Engineer: A tryptophan stands out in the helical binding site of this target, a flagellar export chaperone from Pseudomonadota.

The target sequence is: MNSAQTLMTYDAILAITGKMLAAAQNNKWDQLILLEQECRKLTDLLIKHDPEPILDKELLQKKVKIINQILADDAQIKAITEPWMIKLQDMLNANGHTRNLQHAYQPINNM

The starting design, a 71-residue minibinder, is: MMTEALKELKEVFIIIFKLIRGGFFSDEEKKQFDDIKEEVKEAFGLSDEEFEKLLDEARAEVERRLAKYLQ

Predicted complex (target, then binder):
């Protein structure tokens, strides 16, 4: 996979993560699931084809910028989806149950 | 009132099952969900049969909504 194909693939991933964020913000969970499946196909292409290192400084800066935007979208999506797991814990606390949960601190993997 | 609480619980399970299906939760988070499920059953005073029926209804609703969207 050459540098141009690699950048186009990252751009396509970013377009999908933008749509995923909009879907999550609008509670369109079925759309979010299908968009994630499309996103995974593109990330799998990057892994399978093992792109060559980008040596051109300008193209590398574009790649880094795109990846940072993807990570920002992913972080916002996680901020919307993670509280649904906590919702159950909140319902338990309202009934007087206390659970010693170790909330995962873990930052989201880039890829 | 209990009916409204059970409806809310079912909707929360529907959304969580959708997000699990979409891969939005880690293996660690899925394990936490399994632990929380048992506590929720006890907190709502549900029998094993009532709870499994609630979960089955939520799973079926996920499949129904996804099938409609794919049309």
């Amino acid at each position: 996979m050459n540098s141009a194909q690699t950048l186009m693939t990252y751009d396509a991933i970013l377009a999908i993560t933008g749509k995923m964020l909009a879907a999550a913000q609008n509670n369109k969970w079925d759309q979010l699931i299908l968009l994630e499946q499309e996103c995974r196909k593109l990330t799998d292409l990057l892994i399978k084809h093992d792109p060559e290192p980008i040596l051109d400084k300008e193209l590398l800066q574009k790649k880094v910028k795109i990846i940072n935007q993807i990570l920002a979208d992913d972080a916002q999506i996680k901020a919307i989806t993670e509280p649904w797991m906590i919702k159950l814990q909140d319902m338990l606390n309202a009934n007087g149950h206390t659970r010693n949960l170790q909330h995962a601190y873990q930052p989201i993997n880039n890829m | 009132m209990m009916t409204e609480a059970l409806k809310e619980l079912k909707e929360v399970f529907i959304i969580i099952f959708k997000l699990i299906r979409g891969g939005f939760f880690s293996d660690e988070e899925k394990k936490q969900f399994d632990d929380i499920k048992e506590e929720v059953k006890e907190a709502f005073g549900l029998s094993d049969e009532e709870f499994e029926k609630l979960l089955d209804e939520a799973r079926a609703e996920v499949e129904r909504r996804l099938a409609k969207y794919l049309q």

Analyst: That is target W84, which lies near W29, M85 and L88. All structures and outcomes here are model predictions, untested by experiment. Substitutions always name binder residues, and each mutant is compared with the parent sequence, the best design so far.

Engineer: Take F13E/Y69R. F13, in helix 1, rests on target L88, and Y69, in helix 3, on target D30, Q31 and L34. Is this mutant a stronger binder or a weaker one?

Analyst: A weaker one, as predicted, with no reliable binding mode. A charge beside leucine may be costly, but either substitution could be responsible.

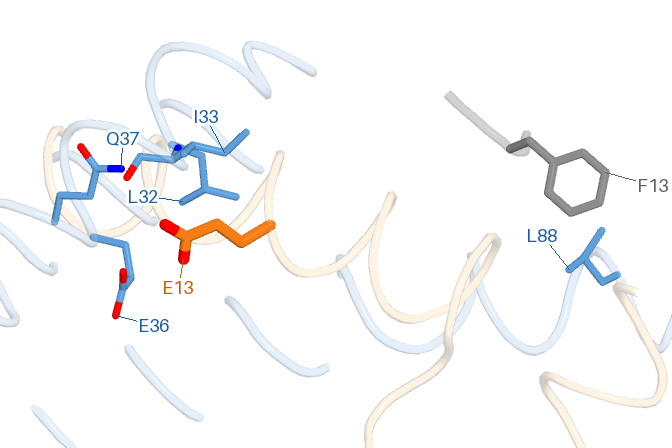
F13E overlaid on the parent's pose near target L88, with the old side chain gray, the new one orange and target residues blue. These views use one predicted model apiece and draw its polar contacts as dashes; only those that persist from model to model count as bonds in the text.

Engineer: E39, in helix 2, lies against target L92. What is the expected effect of E39R?

Analyst: It is expected to diminish binding, and the complex becomes uncertain. Repulsion from nearby target R99 is possible, though the contacts don't establish it.

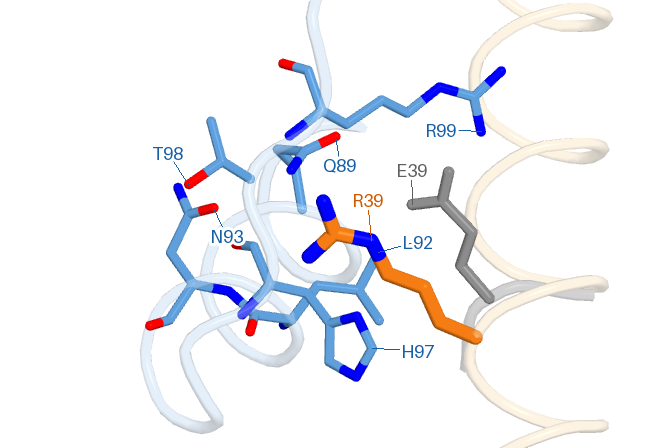
E39R overlaid on the parent's pose near target L92 and R99.

Engineer: L9, in helix 1, touches target M91. Any binding benefit from L9D?

Analyst: None; it is a predicted liability, with no dependable placement. Aspartate is short, charged and poor at forming helices, so it probably suits this methionine contact badly.

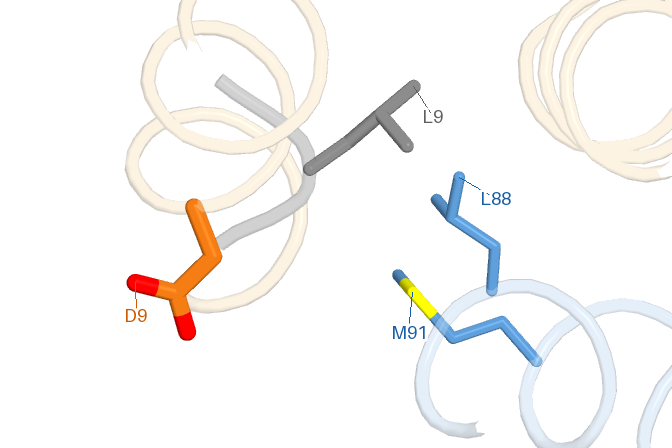
L9D overlaid on the parent's pose near target L88 and M91.

Engineer: Its neighbor E8 touches target M91 and forms a salt bridge with K87. Will E8L let the binder engage more strongly?

Analyst: No, less strongly in the model, which finds no convincing arrangement. Leucine cannot pair with lysine's charge, which may matter in this parent.

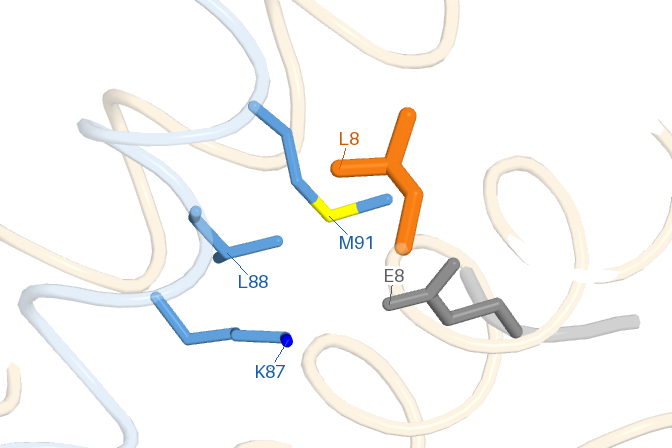
E8L overlaid on the parent's pose near target K87 and M91.

Engineer: I15, in helix 1, meets both target tryptophans, W29 and W84. Is I15L predicted to be an improvement?

Analyst: No, a step backward, with the docking left in doubt. Leucine is the same size but branches farther from the backbone, so shape may matter here.

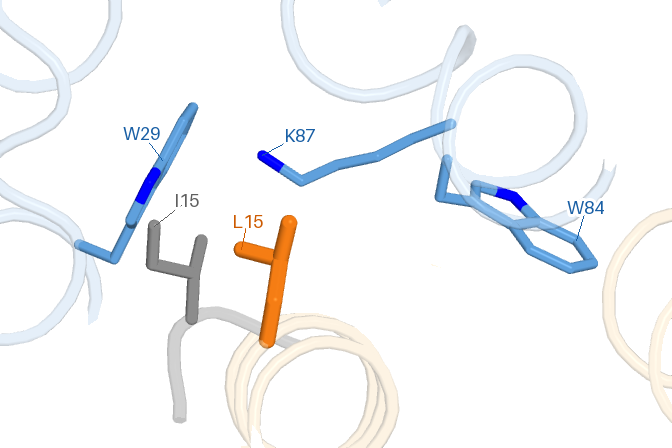
I15L beside target W29 and W84.

Engineer: K18, in helix 1, contacts target I33 and forms a salt bridge with D30. True or false: K18F binds less tightly.

Analyst: False; it is predicted to bind far more tightly. F18 still touches target D30 and I33 and adds W29. Covering that nonpolar patch apparently outweighs the lost charge pair. K18F joins the parent sequence.

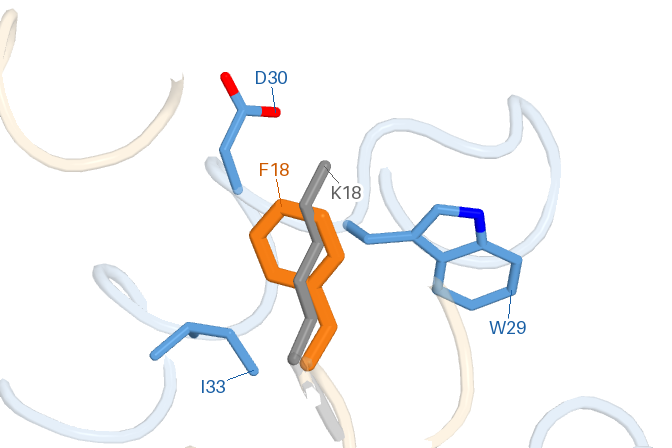
K18F beside target W29, D30 and I33.

Engineer: Consider I15R/A43V. I15 meets the tryptophans, and the backbone of A43, in helix 2, hydrogen-bonds to target R99. Stronger or weaker?

Analyst: Much weaker by prediction, with no trustworthy complex. Arginine may fit poorly between the rings, and valine may strain the helix, but their effects can't be separated.

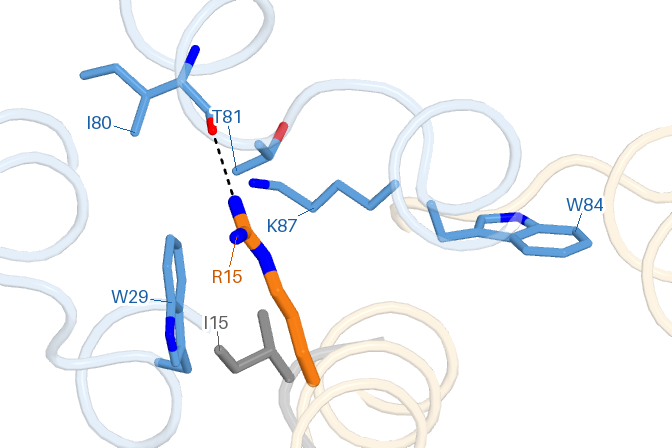
I15R beside target W29, W84 and K87.

Engineer: In F25L/E29D/R65P, loop residue F25 covers target M85, E29 in helix 2 sits near the like-charged target E82, and R65 in helix 3 grazes target D30. What should I expect?

Analyst: Sharply diminished binding, with no settled orientation. Proline could disrupt helix 3, leucine offers less surface, and aspartate keeps the repulsion. Any of these might contribute.

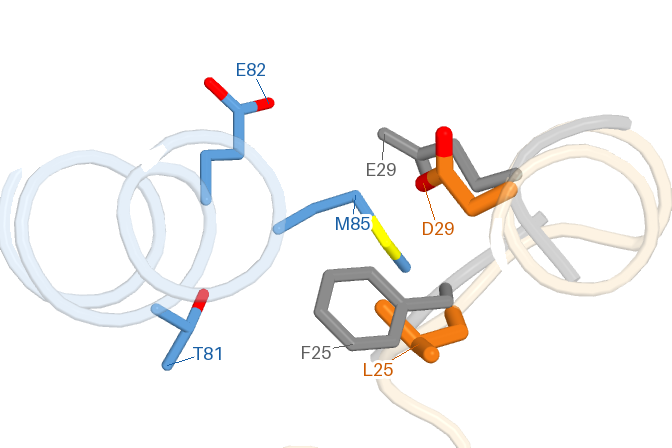
E29D and F25L overlaid on the parent's pose near target T81, E82 and M85.

Engineer: F33, in helix 2, leans on target M85 and L88. Does F33M bring any benefit?

Analyst: No predicted benefit, no harm. M33 keeps target M85 but loses L88, suggesting that a flexible hydrophobic chain can replace the ring. The parent retains F33.

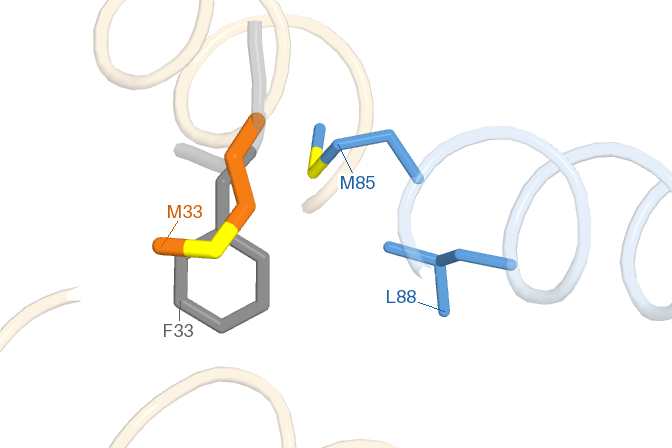
F33M beside target M85 and L88.

Engineer: I16, in helix 1, sits against target W84 and L88. Will I16L engage more strongly?

Analyst: Yes, more strongly in the model, so it carries forward. L16 has the same partners, so the contacts don't explain the gain. Leucine's greater preference for helices may help.

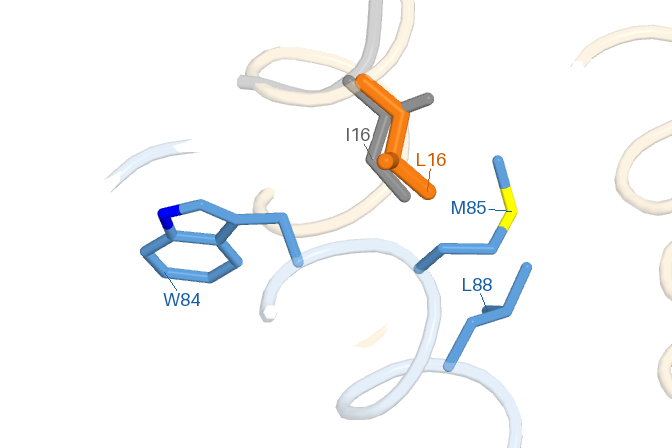
I16L beside target W84, M85 and L88.

Engineer: V40, in helix 2, touches target L88. Does V40A improve on the parent?

Analyst: No, the predictions are roughly equal, and V40 stays. A40 touches target L92 instead; binder I36 and A43 also reach L92, while E39 loses it. The neighbors seem to compensate.

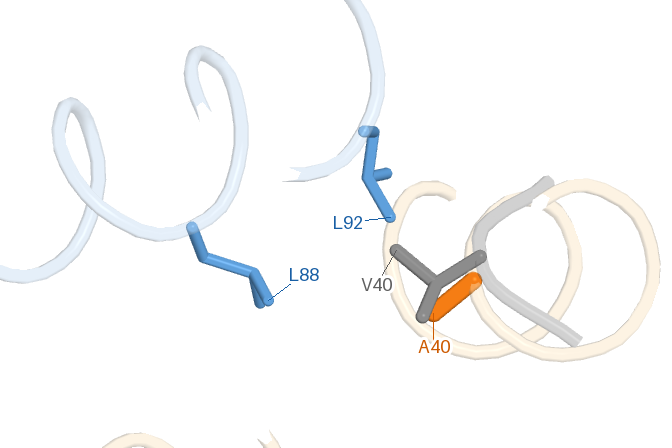
V40A beside target L88 and L92.

Engineer: In helix 3, L66 touches target D30, while Y69 hydrogen-bonds to D30 and contacts L34. True or false: L66I/Y69H binds less tightly.

Analyst: False; tighter binding is predicted, and both substitutions are kept. I66 shifts to target I33, a better chemical match. H69 retains the tyrosine's contacts and adds target Q31, although binder K68 loses a salt bridge with D30. Neither substitution can be credited alone.

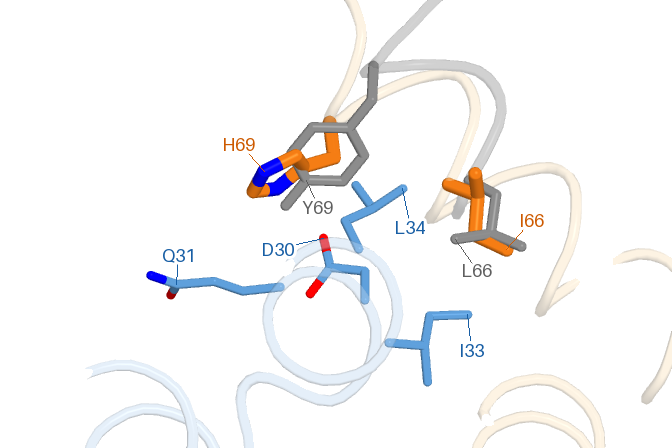
Y69H and L66I beside target D30, Q31, I33 and L34.

Engineer: V12, in helix 1, contacts target K87, L88 and M91. Loop residue F24 nestles among target M20, L32, E36 and I77. Is V12M/F24W stronger or weaker?

Analyst: Far weaker, the model says, and it cannot place the binder reliably. Both side chains grow in well-surrounded positions, so crowding at either is plausible.

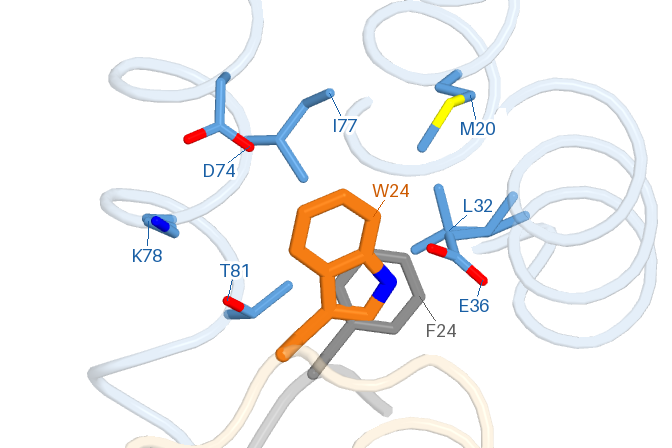
F24W among target M20, L32, E36 and I77.

Engineer: What effect is expected from E8R/R21H/E29R? E8 pairs with target K87 and touches M91, R21 in helix 1 rests on target I33, and E29 faces target E82.

Analyst: Greatly diminished binding is expected. R29 does form a salt bridge with target E82, but R8 loses its bridge and only brushes M91, and H21 just skims I33 and Q37. Binder V12 also loses target K87, and H69 loses Q31. These losses seem to outweigh the new pairing.

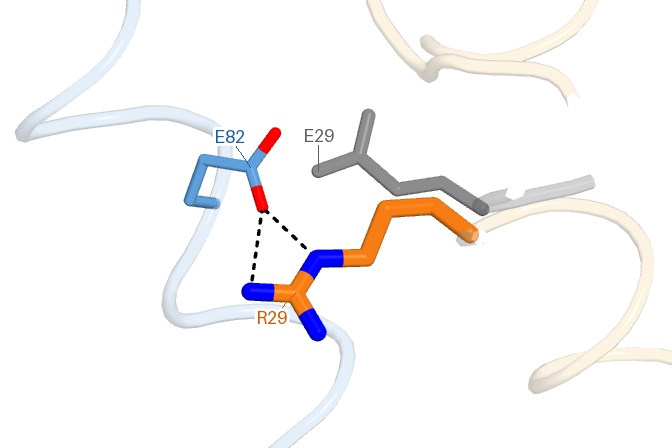
E29R beside target E82.

Engineer: Any benefit from I15V/I36M/F44Y? I15 meets the tryptophans, while in helix 2, I36 touches target L88 and F44 touches target N95.

Analyst: Yes, a predicted benefit, and all three carry forward. V15 keeps both tryptophans, M36 spans target M85, L88 and Q89, and the Y44 hydroxyl can now hydrogen-bond to N95. Binder V12 gains target W84, while E8 loses its salt bridge and H69 loses packing against D30. Broader coverage may explain the gain, but no substitution is isolated.

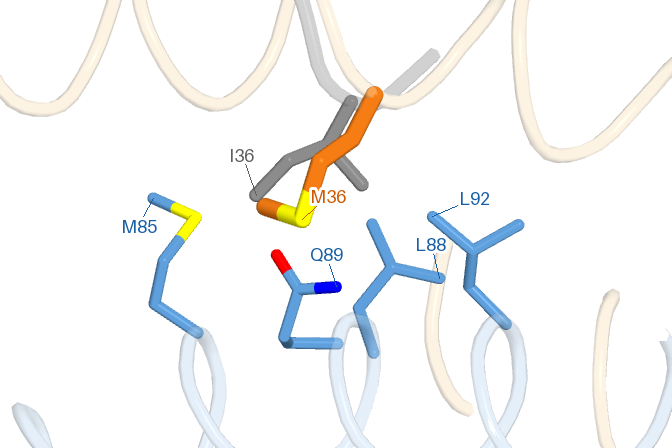
I36M beside target M85, L88, Q89 and L92.

Engineer: F18 covers target W29, D30 and I33. Will F18V engage more strongly?

Analyst: No, it is modelled to engage less strongly. V18 keeps target W29 and I33 but loses D30. Elsewhere, binder F25 gains target E82, and H69 trades Q31 for packing on D30. Since phenylalanine also beats lysine here, a broad ring seems to matter.

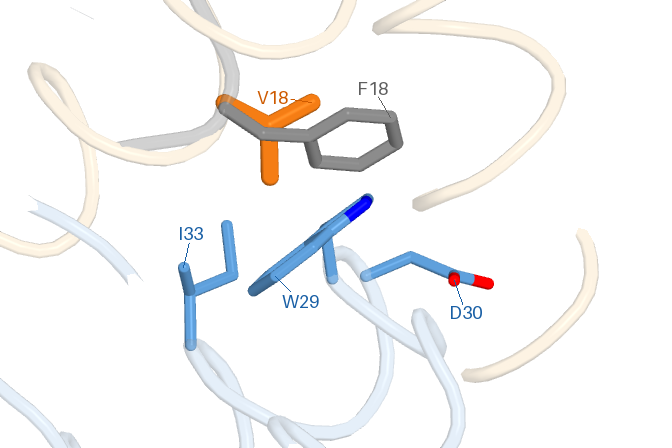
F18V beside target W29, D30 and I33.

Engineer: F25 lies on target T81 and M85, F33 on M85 and L88, and E39 on L92. Is F25K/F33A/E39I an improvement?

Analyst: No, a large predicted step backward, with no credible complex. Removing both rings probably uncovers target M85, though the share of each substitution is unknown.

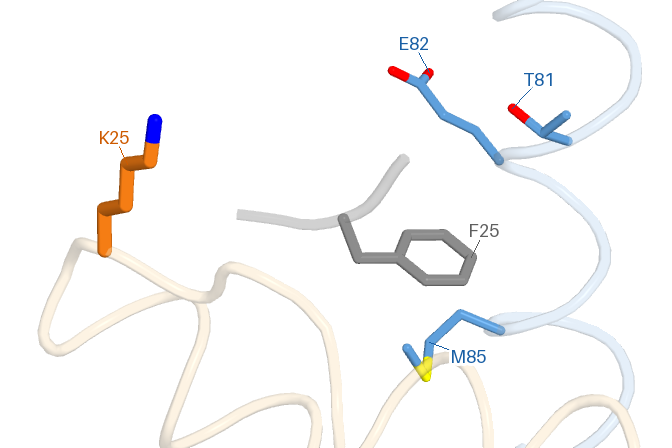
F25K overlaid on the parent's pose near target T81, E82 and M85.

Engineer: Which design is best overall?

Analyst: The one carrying I15V/I16L/K18F/I36M/F44Y/L66I/Y69H. It is predicted to bind far better than the start, with a confidently modelled interface.

Its sequence is: MMTEALKELKEVFIVLFFLIRGGFFSDEEKKQFDDMKEEVKEAYGLSDEEFEKLLDEARAEVERRIAKHLQ

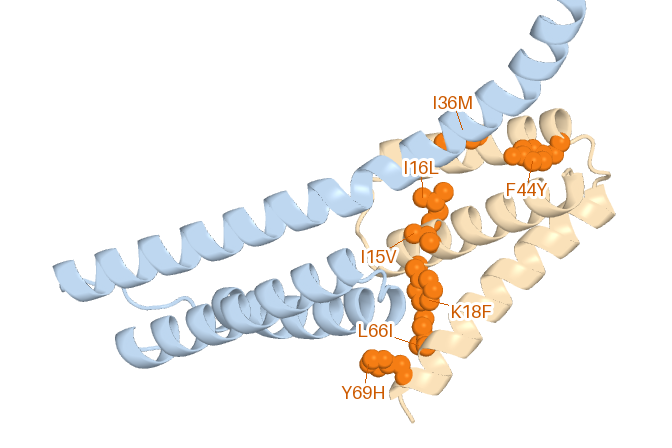
The final complex, with the target pale blue, the binder pale orange and side chains that differ from the start as orange spheres.

Engineer: What does this target want from a binder?

Analyst: The predictions favor well-fitted hydrophobic coverage. The clearest gain is an aromatic ring at binder position 18, against target W29 and I33. Around target W84 and L88, they favor leucine at 16 and, more tentatively, valine or isoleucine at 15. The best design also keeps V12 there, F24 in the pocket by target M20 and I77, and F25, F33 and M36 over target M85. Position 33 tolerates methionine, and 40 tolerates alanine. At the edges, Y44 and H69 hydrogen-bond to target N95 and D30, though each is favored only in combination.

The predictions disfavor aspartate at 9, leucine at 8 or 15, valine at 18 and arginine at 39. Combined mutants also argue against extra bulk at 12 and 24, charges at 13, 15 and 25, and proline in helix 3. Salt bridges alone are a poor guide: the largest predicted gain gives one up.